The target is the VirK protein from Chromatiaceae.

Target sequence: MKNATLKNKWVIASMVAALGYSVNGAAHDQVGALGNEASATDHYLIICSTEAGEASDVLEVRVFDATEAQGGGKISAVVQRETVVRTASDPFRVDKDFNHDKNFGPLTSVSGGNGAYNVMVHKLKTSPKSYLLEYHCKTNSGIHTGTSLTVLQDQ

Starting minibinder sequence: QNDSDIIYIKVDENLSVLQSKDPDGEKFVFFIVRNPETGKLKVSIVALADIGKSVKDMSDEEIEELAKKVIAQ

The two are predicted to dock like this:
Amino acid sequence: MKNATLKNKWVIASMVAALGYSVNGAAHDQVGALGNEASATDHYLIICSTEAGEASDVLEVRVFDATEAQGGGKISAVVQRETVVRTASDPFRVDKDFNHDKNFGPLTSVSGGNGAYNVMVHKLKTSPKSYLLEYHCKTNSGIHTGTSLTVLQDQ
Amino acid sequence: QNDSDIIYIKVDENLSVLQSKDPDGEKFVFFIVRNPETGKLKVSIVALADIGKSVKDMSDEEIEELAKKVIAQ
Repeated sequence: MKNATLKNKWVIASMVAALGYSVNGAAHDQVGALGNEASATDHYLIICSTEAGEASDVLEVRVFDATEAQGGGKISAVVQRETVVRTASDPFRVDKDFNHDKNFGPLTSVSGGNGAYNVMVHKLKTSPKSYLLEYHCKTNSGIHTGTSLTVLQDQ
Repeated sequence: QNDSDIIYIKVDENLSVLQSKDPDGEKFVFFIVRNPETGKLKVSIVALADIGKSVKDMSDEEIEELAKKVIAQ
């Protein structure tokens, strides 16, 4: 049986996600890695919730390719809210830095209010990748709201 | 404005697929499978080229068979 969502990889964001519910303006970062297989996919459940009387309007997400080796494929994040009606909103998030230029990919907002968001970090090519996923639940005016993350799959 | 390459199909409570594309236009499918005994989810990605047709053209039974092949254990 697979007990290990931990693959001897650096898993800092579980600690950060736990802290994010209690700290105003705290960074919500999830460090992760994708193994060598082209199909490797990490899966997170992010919950947006009311904090200090402020309900969430959006989840903002971006991804940074932290891979030390140059080349290889792109890392993308897909954000899904709801199962039927809001699938395939503009979820594509790409760090186009194949050469380690130390820039995040574009910020993406998914409007879905309070509730659960599925976030998949993936690639389509063989090569190990490392990444930093940044995520924030916010009001439309940019006030941070309750944000938590659970790791559902670490490959 | 609708992107016909972005398709979500919920086959049942334990199997969904999300067909989409990356920014370079490469198309893929996420298979999202829930283990009914444990409640755990497993997500696997497959390039659409390896499937050979859009999920919109697949029956639920075809999606289920493919999911078994894509989701190891």

All structures and binding changes described here were predicted by computation, and none was confirmed by measurement.

The first mutant, p.Lys21Trp + p.Asp22Lys, underperformed the starting design in predicted binding. On the binder's second strand, Trp21 gained a hydrogen bond to the backbone of target Thr87. Lys22 reached target Lys74, Ser76 and His122, where the aspartate had only grazed Ser76. But the binder moved, and its Asp24 lost a salt bridge to target Lys74. Putting a positive charge beside that lysine may have been costly, though the replacements were not tested separately. The starting design remained the parent, the sequence on which the next mutant was built.

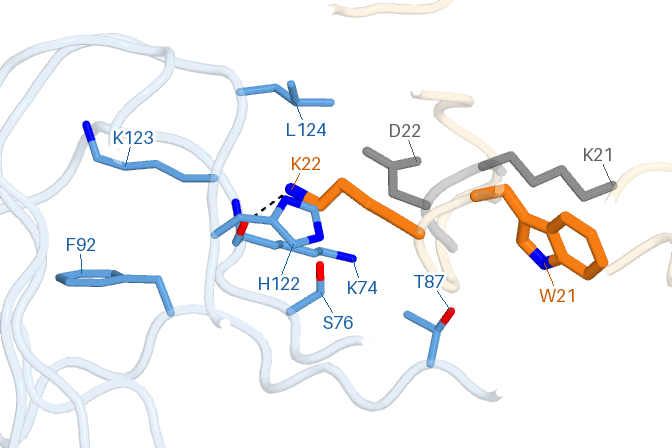
The p.Lys21Trp + p.Asp22Lys replacements near target Lys74, Ser76, Thr87 and His122, with old side chains in gray, new ones in orange and target residues in blue. Here and below, any dashes link polar atoms that lie close in one sampled model; the description keeps to bonds found in a majority of the models.

The p.Pro23Phe mutant was predicted to associate with the target about as readily as the parent. This binder loop position traded proline's contact with target Val94 for an aromatic ring against Lys74, Ser76 and Leu124, and the binder settled differently. Touching more of the target brought no evident benefit, and the proline stayed.

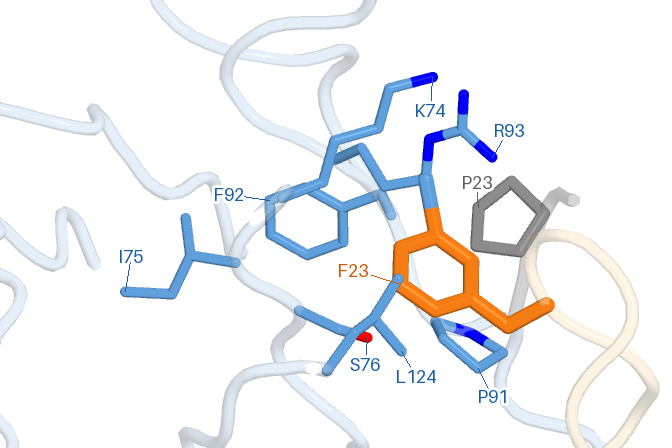
The p.Pro23Phe replacement with target Lys74, Ser76 and Leu124.

In two words, the prediction for p.Tyr8Phe + p.Ser20Phe was much worse. Tyr8, on the binder's first strand, had rested against target Val84 and Thr87, whereas Phe8 only brushed Gln80 and Thr83. On the second strand, Phe20 reached target Val78, where serine had made no lasting contact. The binder shifted, and its Phe30 lost target Thr41. Either the missing hydroxyl at position 8 or the added bulk at position 20 could have been responsible, and both replacements were dropped.

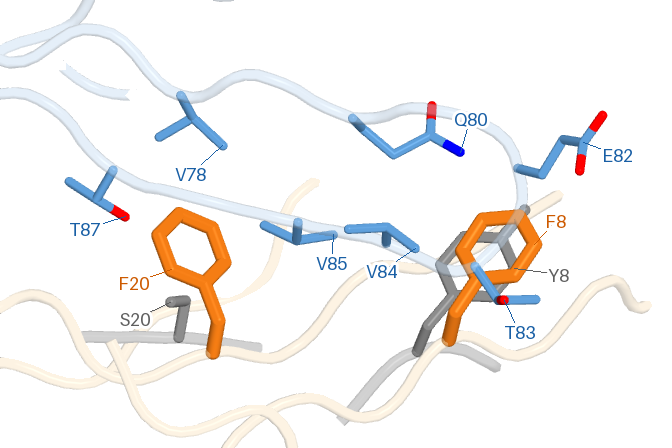
The p.Tyr8Phe + p.Ser20Phe replacements with target Val78, Gln80, Thr83, Val84 and Thr87.

The p.Phe28Trp mutant was expected to bind about as well as the parent. On the binder's third strand, the larger ring kept target His122 and Leu124 but let go of Val78. As the binder adjusted, its Tyr8 and Ser20 picked up target Gln80 and Val78, while its Ile6 and Ile45 lost Phe92 and Leu124, respectively. The gains and losses may have cancelled, and Phe28 was retained.

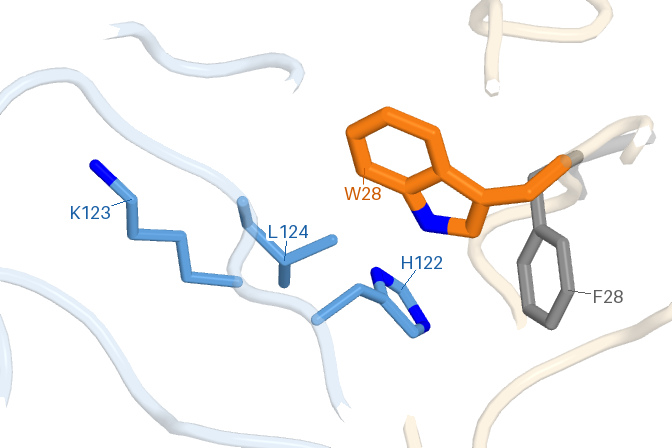
The p.Phe28Trp replacement with target His122 and Leu124, the old binder overlaid on the new pose.

The thing to know about p.Ile45Val is that it strengthened the modelled interaction. Valine, on the binder's fourth strand, kept isoleucine's contacts with target Ser39, His122 and Leu124, and the repositioned binder added a backbone-to-backbone hydrogen bond from this residue to Ser39. Valine is a carbon smaller but still branched and well suited to a strand, so it plausibly let the main chain draw closer. This mutant became the parent.

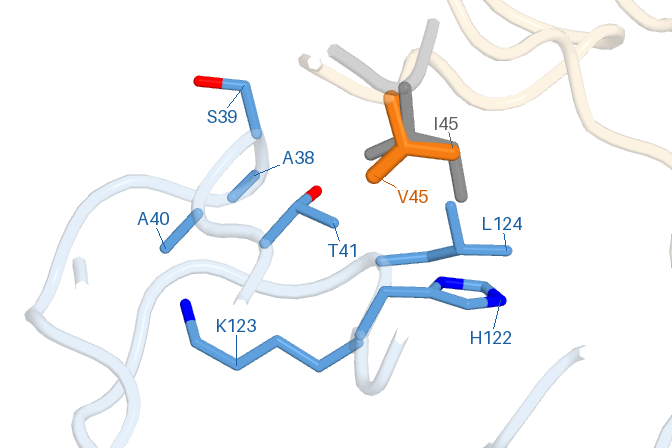
The p.Ile45Val replacement with target Ser39, His122 and Leu124.

Predicted binding of p.Leu18Ile + p.Ile63Lys outperformed that of the new parent. Position 18, on the binder's second strand, switched from target Val85 to Gln80. Position 63, in the binder's helix, made no consistent target contact as either residue. With a change in seating, binder Asp22 met target Lys74 and binder Leu41 met target His43, although Val45 gave up its backbone bond to target Ser39. Isoleucine's preference for strands could have helped, as could a charged residue on the helix, but the credit could not be divided. Both replacements were carried forward.

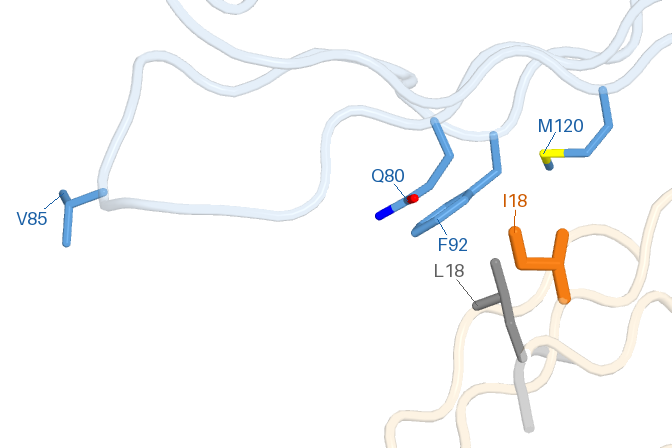
The p.Leu18Ile replacement with target Gln80 and Val85.

The p.Ile6Tyr mutant was predicted to associate less readily than the parent. In this loop near the binder's N-terminus, isoleucine had only skimmed target Asp90. Tyrosine lay against target Thr83, Val84 and Val85 and hydrogen-bonded to the Thr83 backbone. Those contacts looked like gains and did not explain the decline. Ile6 stayed.

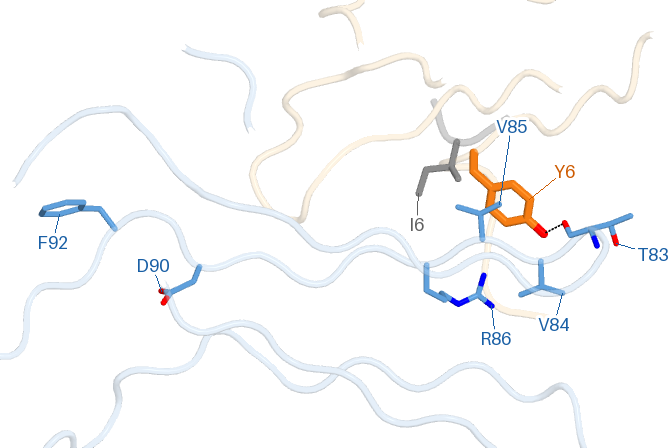
The p.Ile6Tyr replacement with target Thr83, Val84, Val85 and Asp90.

If I had to sum up the prediction for p.Phe30Leu in a word, it would be better. On the binder's third strand, leucine held on to target Val78, Met120 and His122 while giving up Thr41. The binder resettled, bringing its Ile6 to target Arg86, Tyr8 to Val85 and Ile18 to Val78, at the cost of the salt bridge between binder Asp22 and target Lys74. A smaller, more flexible hydrophobic side chain may have let the neighboring strands fit more snugly against this largely nonpolar patch. Leu30 joined the parent.

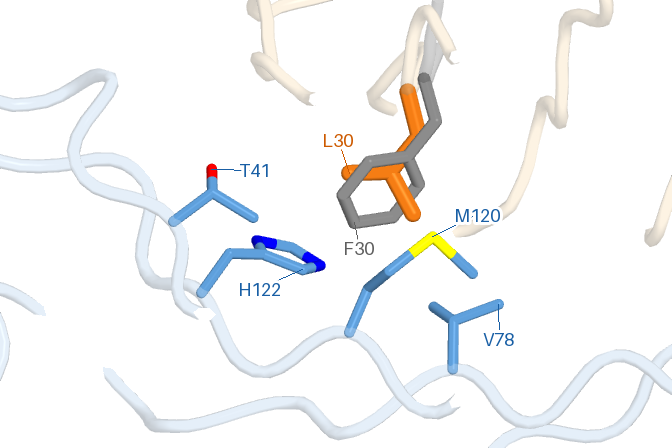
The p.Phe30Leu replacement with target Thr41, Val78, Met120 and His122.

The p.Val43Leu mutant was expected to bind far less tightly than the parent. On the binder's fourth strand, valine had touched target Thr41, His43 and Met120 and made a backbone hydrogen bond with Gln153. Leucine kept all of this except Thr41, but the effects spread. Binder Ile6 left target Val85 and Arg86, binder Tyr8 left Thr83, and binder Ile6 and Ile18 turned to target Phe92. The longer side chain probably fitted poorly in a space suited to valine and displaced the binder. It was not kept.

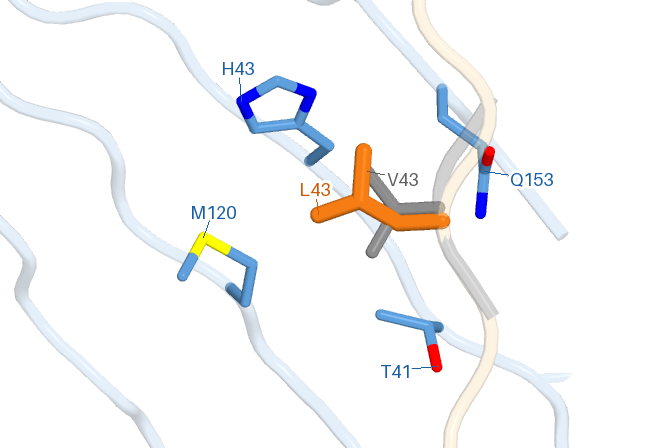
The p.Val43Leu replacement with target Thr41, His43, Met120 and Gln153.

The main point about p.Ile18Tyr is that it greatly weakened the predicted interaction. Binder Ile18 had by then nestled among target Val78, Gln80 and Val85. Tyrosine hydrogen-bonded to Gln80 but lost both valines, and as the binder moved, its Ile6 and Tyr8 parted from target Arg86 and Val85. New salt bridges from binder Asp22 and Glu26 to target Lys74 did not make up the difference. The site seemed to favor a compact aliphatic group over a long ring with a polar tip, and Ile18 remained.

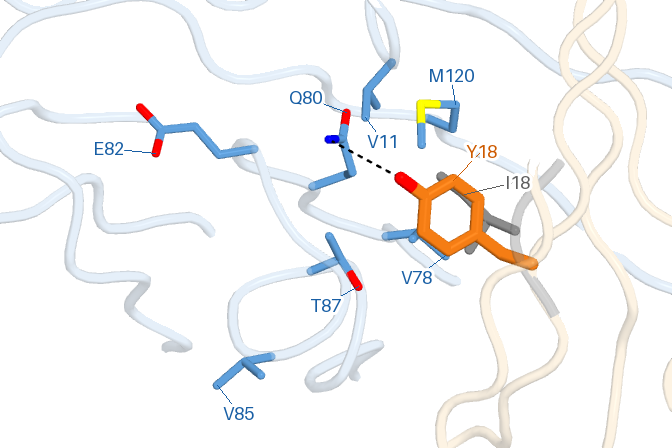
The p.Ile18Tyr replacement with target Val78, Gln80 and Val85.

In predicted binding, p.Phe28Asn roughly paralleled the parent. Like tryptophan before it, asparagine kept target His122 and Leu124 and lost Val78. Binder Ile6, Tyr8 and Ile18 also lost contacts, while binder Gln1 gained hydrogen bonds to target Thr87, which may have compensated. An aromatic ring appeared not to be essential at this position, but with nothing gained, the parent was unchanged.

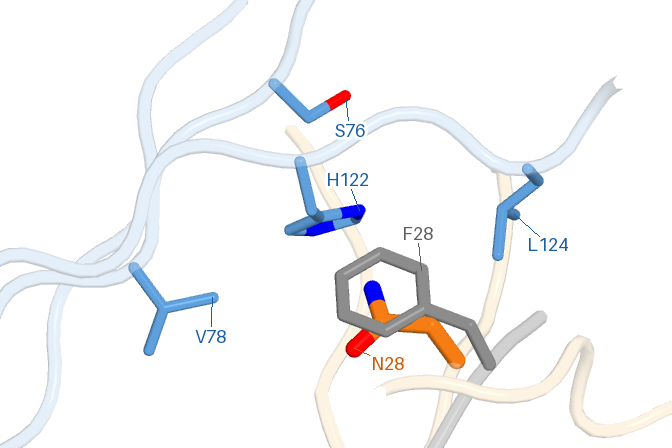
The p.Phe28Asn replacement with target Val78, His122 and Leu124.

With p.Phe28Ile, the modelled binder associated less readily than the parent. Isoleucine also retained target His122 and Leu124 without reaching Val78. Binder Ile6 lost target Val85 and Arg86, and binder Ile18 lost Val78, while new contacts included a salt bridge from binder Asp22 to target Lys74. Since tryptophan and asparagine had given up Val78 without penalty, that loss alone could not account for the result. Branching close to the backbone may have been awkward here, though the contacts did not settle it. Phe28 was kept.

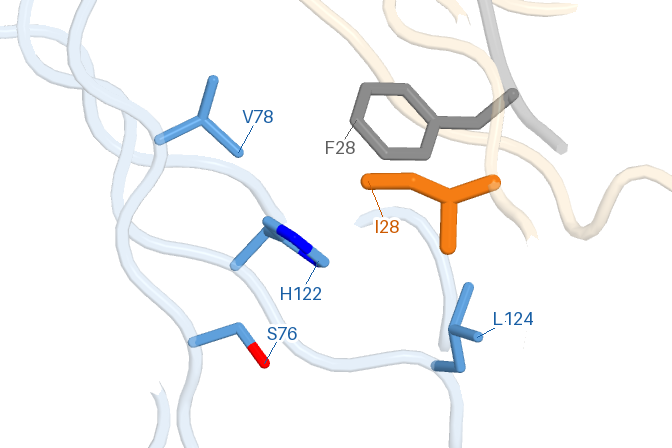
The p.Phe28Ile replacement with target Val78, His122 and Leu124.

In a word, the forecast for p.Asp3Gln was neutral. In the binder's N-terminal loop, aspartate had no stable partner on the target, whereas the longer glutamine lay against target Arg86 and hydrogen-bonded to it. A polar contact from a chain end that is probably mobile may be worth little, because water competes for the same groups. The replacement was not adopted.

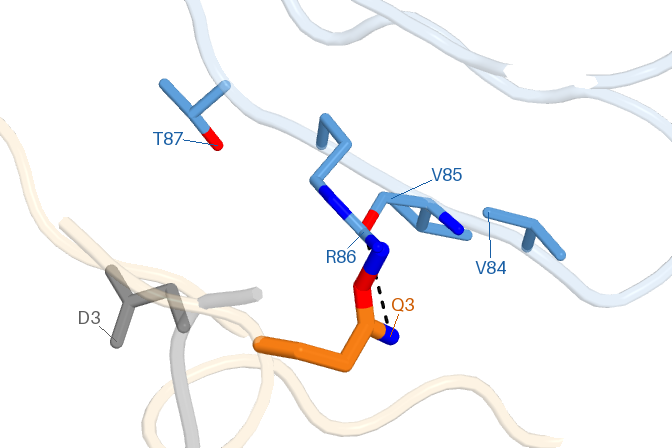
The p.Asp3Gln replacement with target Arg86 and its neighbors Val85 and Thr87.

The p.Lys42Arg mutant was expected to hold the target about as well as the parent did. Lysine, on the binder's fourth strand, had made only glancing contact with target Gln153, and arginine just brushed Gln153 and Gln155. Exchanging one long, positive side chain for another at the rim of the interface apparently changed little, and Lys42 stayed.

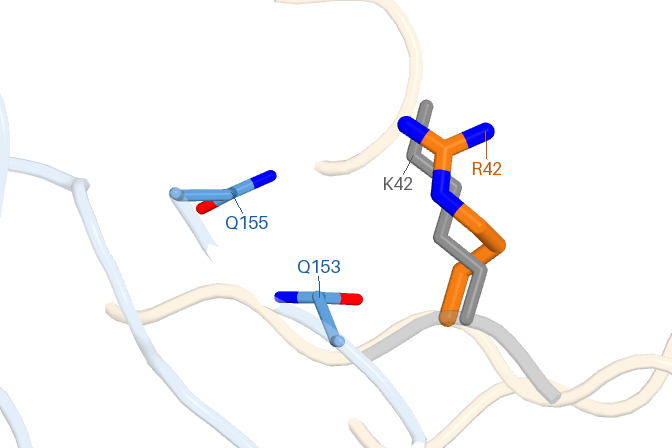
The p.Lys42Arg replacement with target Gln153 and Gln155.

What mattered about p.Asn2Ser + p.Val46Ser was that it left the predicted interaction essentially alone. Neither position 2 in the binder's N-terminal loop nor position 46 on its fourth strand engaged the target consistently, before or after. Side chains alternate faces along a strand, so position 46 probably pointed away from the surface that binder Val45 touched. Neither serine was carried forward.

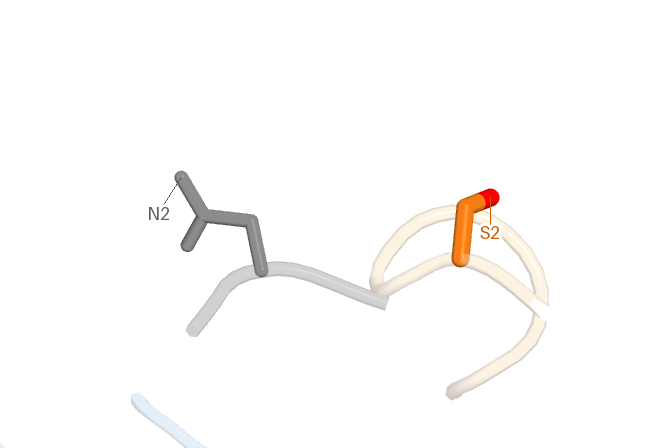
The p.Asn2Ser replacement, with the old binder overlaid on the new pose and no target residue near enough to draw.

Computed binding of p.Leu41Tyr was on a par with the parent's. At this position on the binder's fourth strand, leucine and tyrosine both leaned against target His43, and the ring found no additional partner. There seemed to be room for bulk here, unlike at binder position 43, but no reward for it. Leu41 was retained.

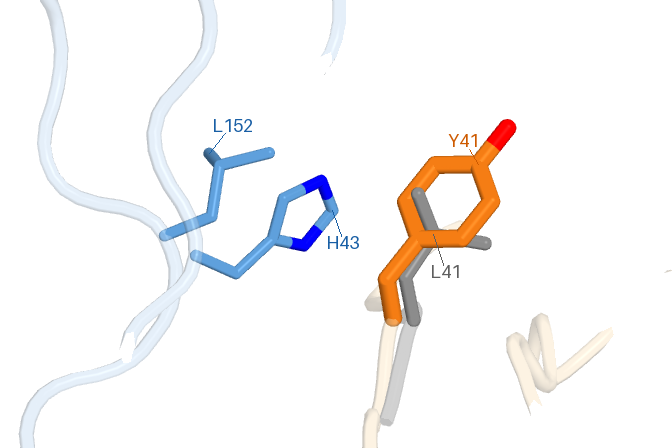
The p.Leu41Tyr replacement with target His43 and Leu152.

The p.Asp3Thr + p.Pro23Asp mutant was predicted to associate about as readily as the parent. Binder Thr3 touched target Arg86, a contact the aspartate had lacked. In the binder loop, Asp23 replaced proline's packing against target Lys74, Ser89 and Pro91 with a salt bridge to Lys74, and neighboring Asp22 lost target Leu124. The charge pair may simply have offset the lost packing. As in the earlier mutants at these positions, different chemistry gave a similar result, and the parent stood.

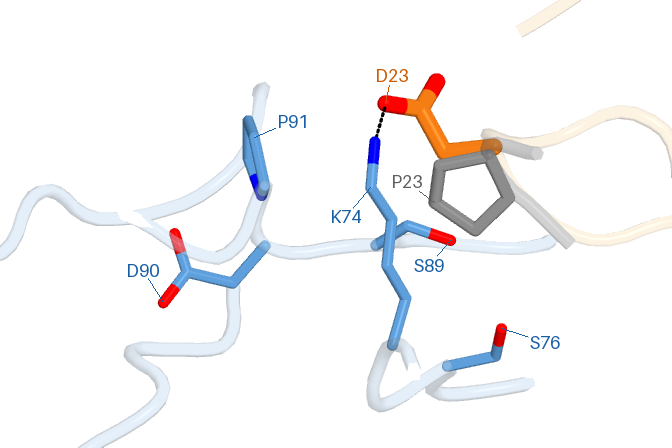
The p.Pro23Asp replacement with target Lys74, Ser89 and Pro91.

My one-word summary of the prediction for p.Glu26Lys would be neutral. Glutamate, on the binder's third strand, had rested on target Leu124 and formed a salt bridge with Lys125. Lysine lost the bridge and scarcely reached Leu124. That even a charge reversal was tolerated suggested that this pair, probably exposed to water, contributed little. Glu26 stayed.

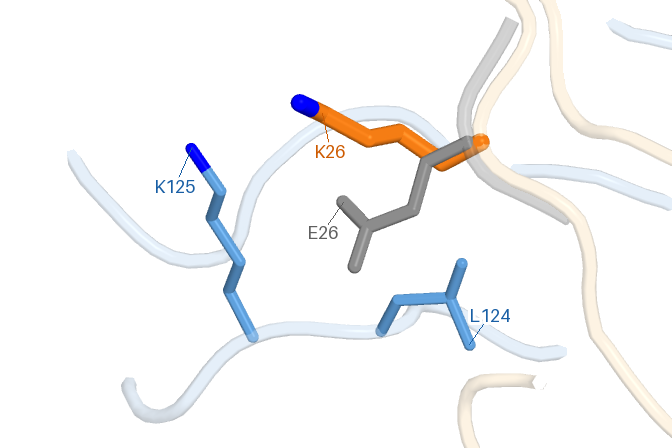
The p.Glu26Lys replacement with target Leu124 and Lys125.

The best design overall was therefore p.Leu18Ile + p.Phe30Leu + p.Ile45Val + p.Ile63Lys. It was predicted to bind far better than the starting design, and its interface was modelled with confidence.

Final sequence: QNDSDIIYIKVDENLSVIQSKDPDGEKFVLFIVRNPETGKLKVSVVALADIGKSVKDMSDEEKEELAKKVIAQ

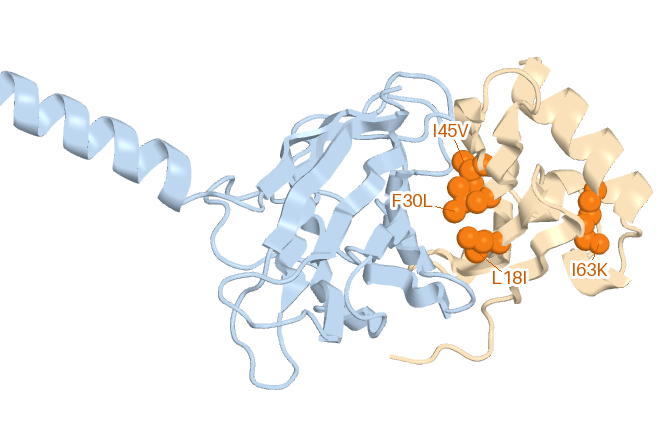
The whole final complex, with the target in pale blue, the binder in pale orange and the side chains that differ from the start as orange spheres.

The predictions favored a binder that laid compact hydrophobic side chains across the target's strands. Binder Ile18 covered target Val78, Gln80 and Val85, and binder Leu30 covered Val78, Met120 and His122, with Ile32 also meeting Met120. Binder Val43 sat against target Thr41, His43 and Met120 and made a backbone hydrogen bond with Gln153, while binder Val45 met Ser39, His122 and Leu124. At binder positions 18, 30, 43 and 45, the smaller choice fared better whenever sizes were compared. Tyrosine at 18 and leucine at 43 were the clearest things to avoid.

Around that core, the predictions favored keeping binder Ile6 and Tyr8 near target Val85, although the evidence for Tyr8 came from a double mutant. Binder position 28, against target His122 and Leu124, accepted phenylalanine, tryptophan or asparagine, but fared worse with isoleucine. Binder Asp24 paired with target Lys74, and a mutant that put lysine at nearby position 22, along with tryptophan at 21, did worse. Binder positions 3, 23, 26, 41 and 42 tolerated the changes tried. Extra hydrogen bonds and salt bridges were no reliable guide to predicted binding, which seemed to depend more on how well the hydrophobic core fitted.